A phenylalanine on one of the target's β-strands lay near the middle of this site, with more strand residues to one side and a helix rich in nonpolar side chains to the other. The target was a DUF7435 domain-containing protein, possibly a single domain of it, and the binder was a helical minibinder of 94 residues.

Target sequence: MSGEWFETEYGAMHHSDNWQLVAKTNGSYDLYQFERGDNPFWFKILNTDLETAKVYVEFVEREDVDA

Starting binder: SNELEEAYKELKDAMEAFTKEIEEAKNDGGGISRSDLKQLLKQLKEIKNKIKDFMKAMREKGASDEDKEQVDELVKLFSKIVNLIADFILKIAQ

Co-folded model of the target and the binder:
């Protein structure tokens, strides 16, 4: 995975450290978003294909910068 | 815990209503504006915060097997909503 994602043992981590992809045995990916606060944890956003997950993250990251 | 059960039902109903709103927007055949999409993501964030509040309340009262099932159901509903929104994002990206 090039660009804004780094390969991990289980999938990929976004360069922002706010998003993680975990590969599933059926070839899909679980997308997690890091939730900050008093009790930080990884919130499972959706299970989908790799391309859809990356497009979702890129859009959300772009819109958060603009807002 | 009647309070957790009531919170679960209220949140589930709100998520199902939001799902229906998004499905109706898709069925209208019109495109979605970037502004509309940002509003959907803002509402999604509000729902996620309510799920976080439910998880916190569950943790503070001691999670039962039923409470864990309820969290799993809320996460499934959330994922469905995100998939619907992602469909709109993919159309704009084209």
């Amino acid at each position: 995975m090039s660009g804004e994602w780094f390969e991990t043992e289980y999938g990929a981590m976004h360069h922002s450290d706010n998003w993680q992809l975990v590969a599933k045995t059926n070839g899909s990916y679980d997308l997690y978003q890091f939730e900050r606060g008093d009790n930080p944890f990884w919130f499972k956003i959706l299970n989908t294909d790799l391309e859809t997950a990356k497009v979702y993250v890129e859009f959300v990251e772009r819109e958060d910068v603009d807002a | 815990s009647n309070e957790l059960e009531e919170a679960y039902k209220e949140l589930k109903d709100a998520m199902e209503a939001f799902t229906k709103e998004i499905e109706e927007a898709k069925n209208d055949g019109g495109g979605i504006s970037r502004s509309d999409l940002k509003q959907l993501l803002k509402q999604l964030k509000e729902i996620k915060n309510k799920i976080k509040d439910f998880m916190k309340a569950m943790r503070e009262k001691g999670a039962s097997d039923e409470d864990k099932e309820q969290v799993d159901e809320l996460v499934k509903l959330f994922s469905k909503i995100v998939n619907l929104i992602a469909d709109f994002i993919l159309k704009i990206a084209q």

All structures here were predicted, and the binding outcomes were computed from them rather than measured.

That phenylalanine, F43, met K48, I51 and K52 of the binder's second helix and F78 of its third. Binder residues L37, L41, I89 and L90 lay along the target helix, and salt bridges reached the target's E35 and E63. Each variant was compared with the baseline, the best design up to that point.

## L74->I

The predicted verdict on the L74->I variant was impaired binding. Neither side chain at this third-helix position made steady contact with the target, so the contacts did not explain the loss. Isoleucine's β-branching may have suited the helix less well.

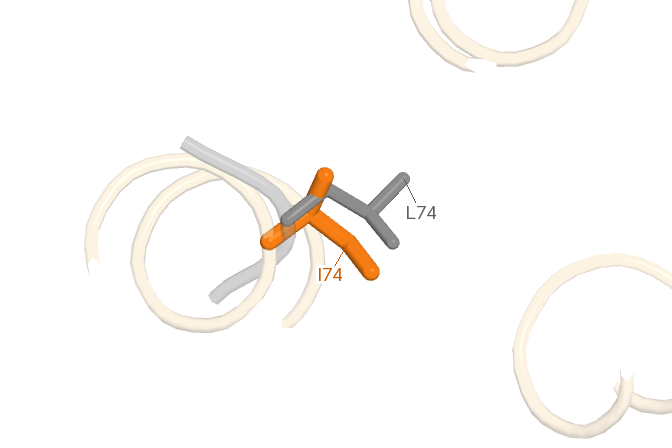
The L74->I edit, with the old side chain gray, the new one orange, and no target residue (blue in the close-ups) near enough to draw. Throughout, dashed lines are the polar contacts of just the one model drawn; a bond that most other predictions lack is treated as absent in the text.

## V82->Y

With V82->Y introduced, predicted affinity fell sharply. Valine had reached from the third helix to the target's I45, L46 and Y56, where strand and helix meet. The tyrosine variant could not be placed reliably on the target, probably because this junction had no room for a ring.

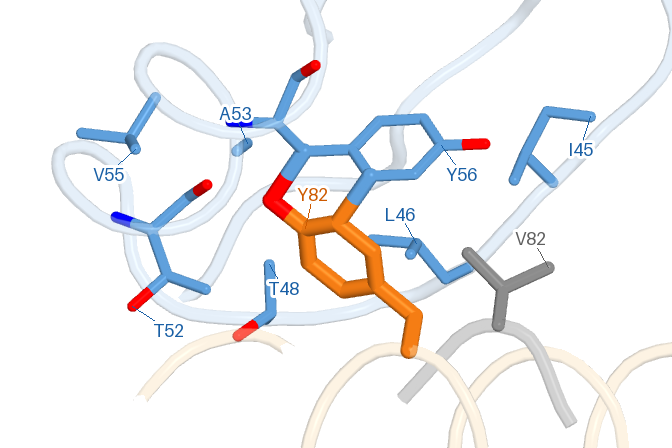
V82->Y among target residues including I45, L46, T52 and Y56.

## I51->T

After I51->T, the modelled affinity was much lower. Isoleucine had rested against the target's F43, which threonine only grazed, and the binder's R59 lost touch with target N39. A shorter, polar side chain likely left the aromatic ring poorly covered.

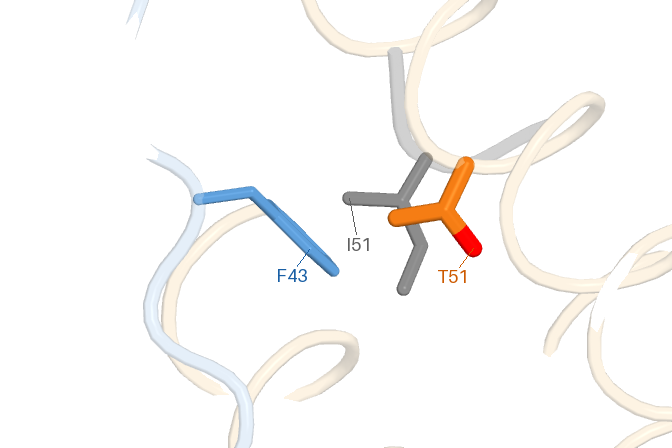
I51->T beside the target's F43.

## A86->R

It seemed that A86->R was highly unfavorable to predicted binding. Alanine, on the third helix, had only brushed the target's T52 and Y56, and arginine yielded no dependable model of the complex. The light contact may have marked a tight space that could not take a long, charged chain.

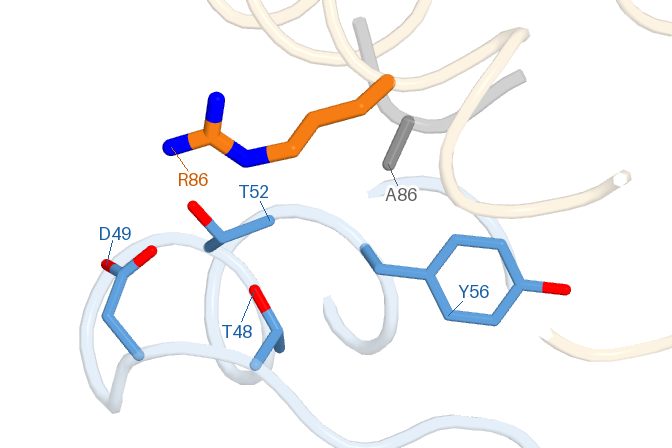
A86->R laid onto the earlier design's pose, near target residues T48, D49, T52 and Y56.

## F78->Q

The F78->Q variant was predicted to be a greatly impaired binder. Phenylalanine had spanned the target's F43 and I45, whereas glutamine kept only F43. The second helix loosened too: K48, K52 and R59 no longer packed against target E35, F41 and N39, respectively. A polar amide was apparently a poor substitute for a ring on this nonpolar patch.

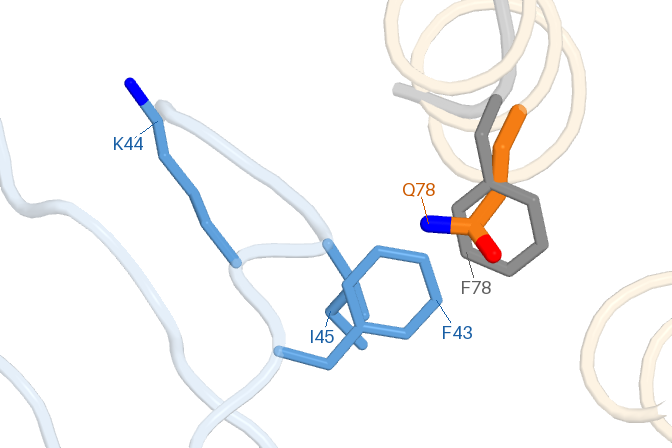
F78->Q with the target's F43, K44 and I45.

## K52->R

With K52->R in place, computed affinity dropped. Lysine had formed a salt bridge with the target's E35 while lying across E35, F41 and F43. Arginine kept the bridge but packed only against F41. The binder's N83 gained target L46, while R59 lost N39. Preserving the charge was not enough, which suggested that the fit of the chain mattered.

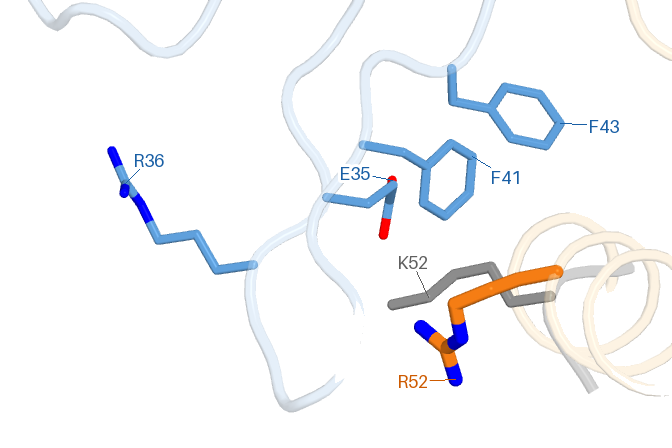
K52->R near the target's E35, R36, F41 and F43.

## S79->T

After S79->T, the predicted affinity was about the same. Serine, on the third helix, had touched the target's L46. Threonine added K44 and I45, and the binder's N83 also reached L46, but the broader contact brought no clear benefit and the edit was not kept.

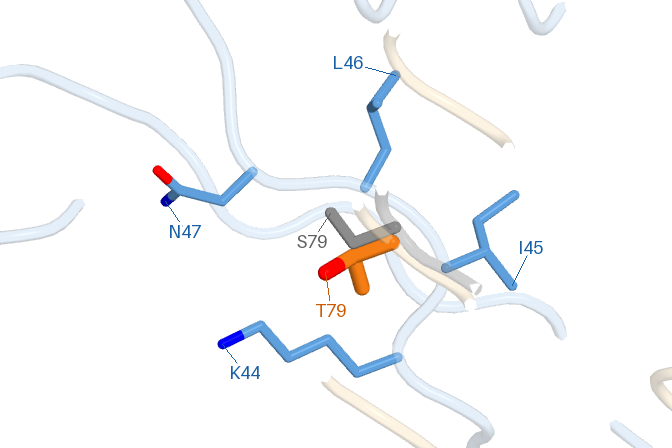
S79->T along target residues K44 to N47.

## F78->Y

In the models, F78->Y appeared inconsequential for binding and was not adopted. Tyrosine covered the target's F43 and I45 as phenylalanine had, while binder residues V75 and N83 picked up F43 and L46, respectively. Set beside the glutamine result, this pointed to the ring as the useful feature, with a hydroxyl tolerated.

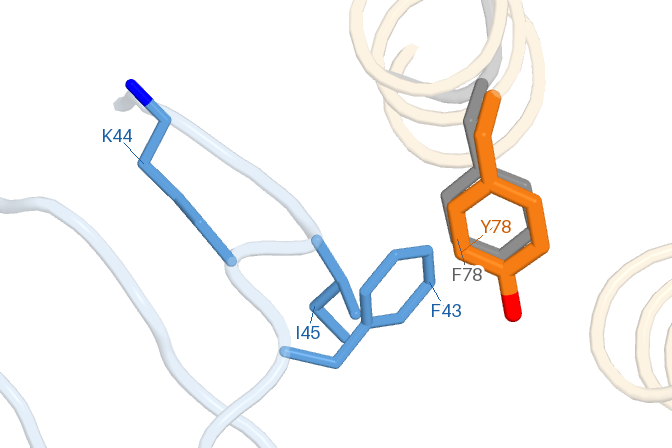
F78->Y against the target's F43, K44 and I45.

## K48->E

The computed verdict on K48->E was an equivalent binder, and the baseline stood. Lysine had hydrogen-bonded to the target's Q33, formed a salt bridge with E35 and leaned on F43. Glutamate instead hydrogen-bonded to target Y56 in a shifted pose. The binder's K52 took over Q33, K56 reached E35 and M55 met F43, while R34 and K38 lost their bridges to E63. This rearrangement may have offset the charge reversal.

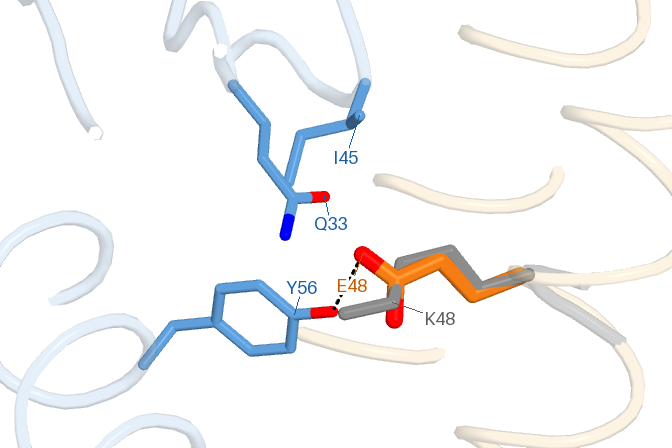
K48->E with the target's Q33, I45 and Y56, the old binder laid onto the new pose.

## A93->T

With A93->T introduced, predicted affinity rose. Alanine, at the end of the third helix, had scarcely reached the target's V55, whereas threonine packed against F59. The slightly larger side chain plausibly extended coverage of the target helix. This variant became the baseline.

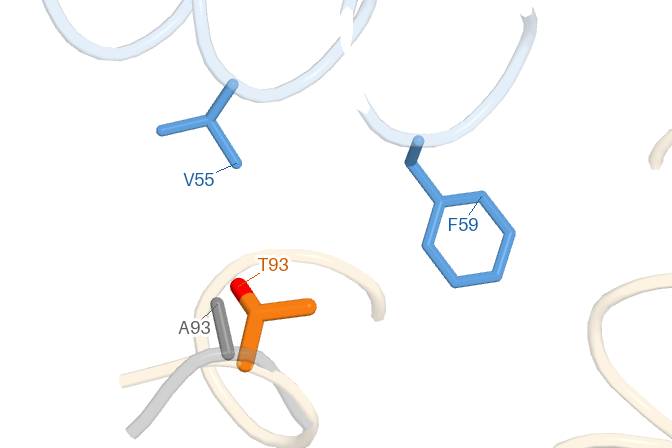
A93->T beside the target's V55 and F59.

## S79->R

After S79->R, modelled affinity was essentially unchanged, and serine stayed. In this baseline it had hydrogen-bonded to the backbone of target I45. Arginine lay against K44 and I45, bringing its positive charge close to that of K44. The binder's K52 gained a hydrogen bond to the target's R36 backbone, and V75 met F43 as I51 left it. Gains and losses may have cancelled.

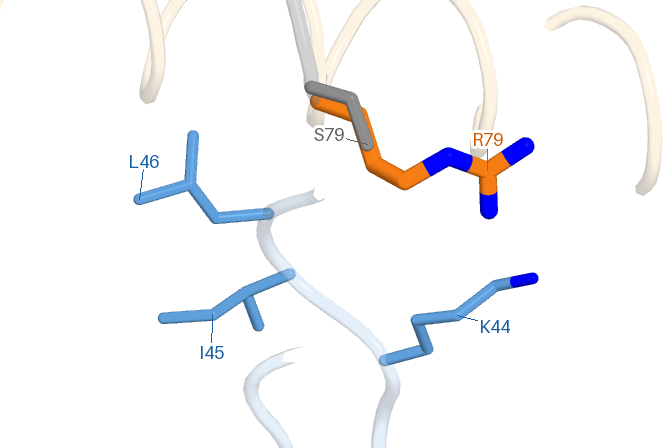
S79->R near the target's K44, I45 and L46.

## N83->D

It seemed that N83->D made little difference to predicted binding, so it was not retained. Both side chains at this third-helix position merely skimmed the target's L46 and T48, probably leaving the new charge with little to act on.

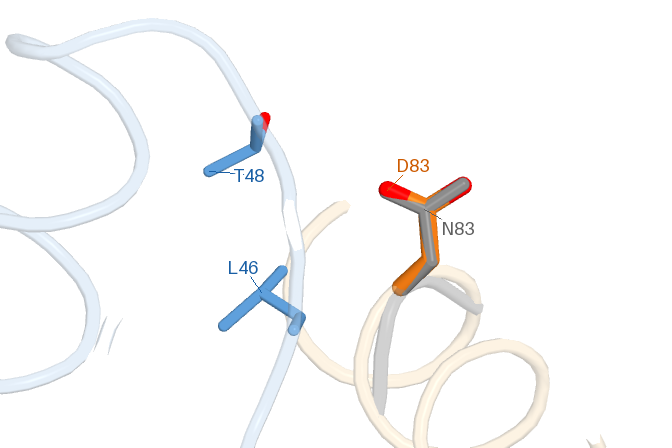
N83->D near the target's L46 and T48.

## K52->S

The K52->S variant came out as an impaired binder in the predictions. Serine gave up lysine's salt bridge to target E35 and hardly reached E35, F41 or F43, and the binder's R59 again lost N39. It was presumably too short to cover this part of the sheet.

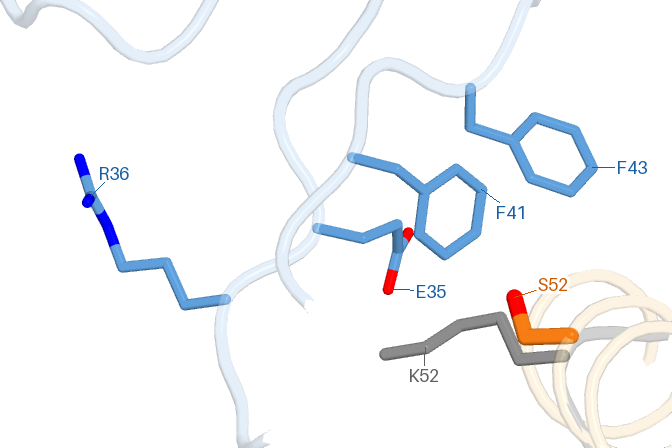
K52->S with the target's E35, R36, F41 and F43.

## L37->T

With L37->T in place, expected affinity held steady, and leucine remained in the baseline. Threonine on the second helix still contacted the target's F59, and the neighboring K38 now did so as well, perhaps making up for the smaller side chain.

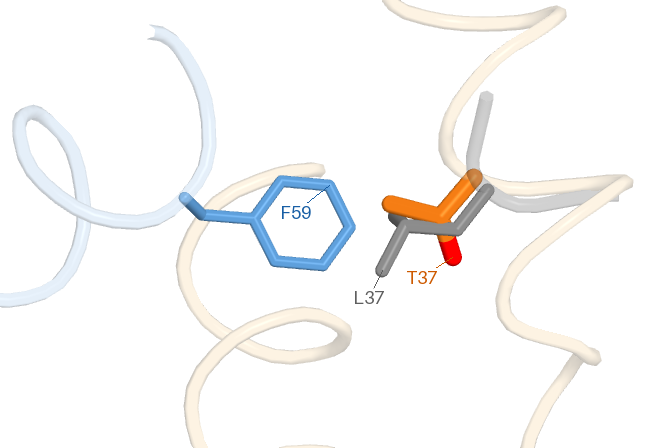
L37->T against the target's F59.

## V82->A

After V82->A, the predicted affinity was higher. Alanine kept valine's contacts with target I45 and L46 but gave up Y56. The binder's N83 gained a hydrogen bond to the backbone of target N47, while R34 lost its bridge to E63. Together with the tyrosine result, this suggested that a small residue let the third helix settle against the strand. The edit joined A93->T in the baseline.

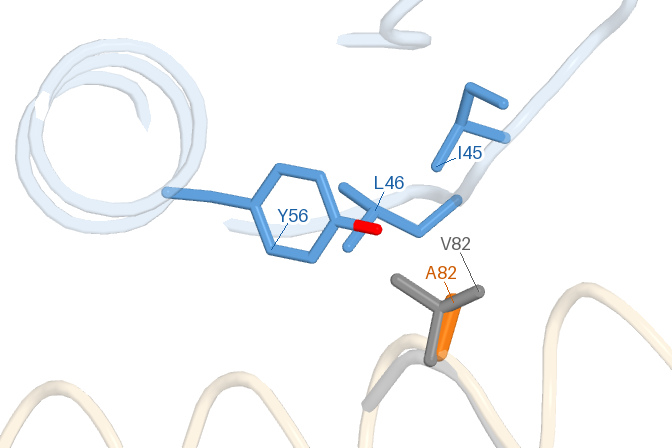
V82->A with the target's I45, L46 and Y56.

## S79->I

By the predictions, S79->I seemed neutral for binding and was left out. Serine now only grazed target I45, L46 and N47, whereas isoleucine packed against K44 and L46. The binder's R34 regained its bridge to E63, K38 and L41 reached target V65, and L90 lost T52. Like threonine and arginine, isoleucine made contacts here without a clear advantage.

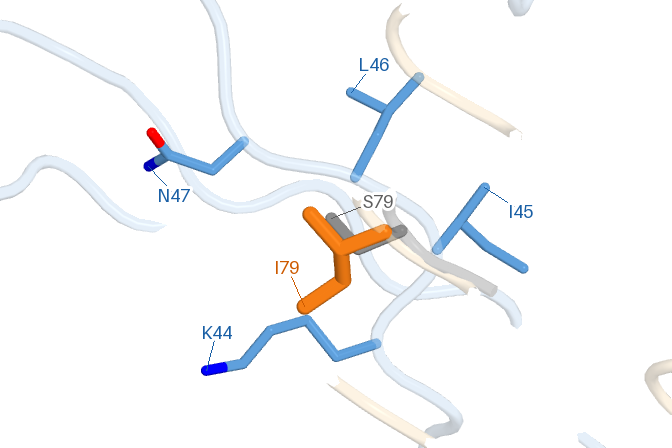
S79->I along target residues K44 to N47.

## K52->I

The modelled verdict on K52->I was equivalent binding, so lysine stayed. In this baseline it had bridged to target E35 and packed against E35 and F41. Isoleucine lost the bridge but covered E35, F41 and F43, while the binder's R34 bridged to E63 and N83 touched L46. Given the arginine and serine results, good packing here could apparently stand in for the charge.

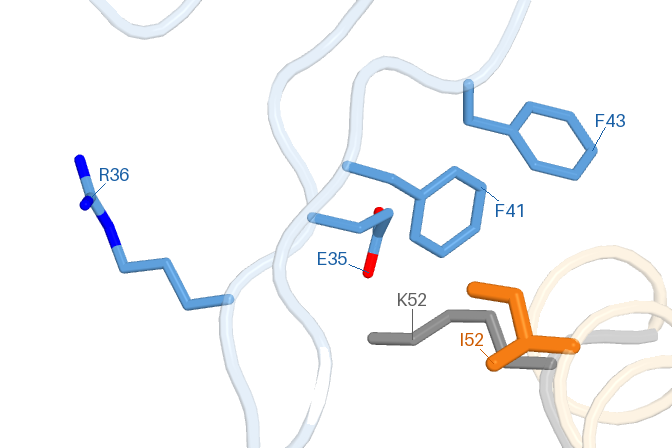
K52->I near the target's E35, R36, F41 and F43.

## What the predictions favored

The best design carried A93->T and V82->A. It was predicted to bind far better than the start, with a confidently modelled interface.

Final binder: SNELEEAYKELKDAMEAFTKEIEEAKNDGGGISRSDLKQLLKQLKEIKNKIKDFMKAMREKGASDEDKEQVDELVKLFSKIANLIADFILKITQ

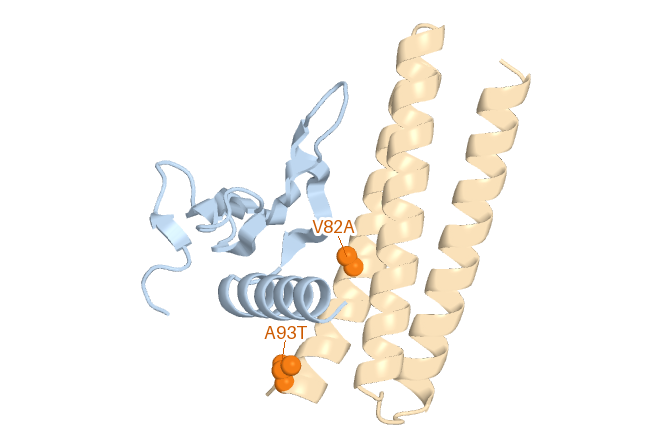
The final complex, with the target pale blue, the binder pale orange and the side chains that differ from the start as orange spheres.

The predictions favored nonpolar cover for the target's F41, F43 and I45. On the binder, that meant isoleucine at 51, an aromatic ring at 78, and lysine or isoleucine at 52. Small residues suited the junction of strand and helix, with alanine preferred at 82 and retained at 86.

Binder residues L37, L41, I89 and L90 covered the target helix, though only L37 was varied, and it tolerated threonine. Threonine was favored at 93, although its contact with target F59 was not evident in the final model. Positions 79 and 83 accepted every edit tried, and the salt bridges to target E35 and E63 appeared replaceable when other contacts formed.

The models argued against bulk at binder positions 82 and 86, threonine at 51, glutamine at 78, arginine or serine at 52, and isoleucine at 74.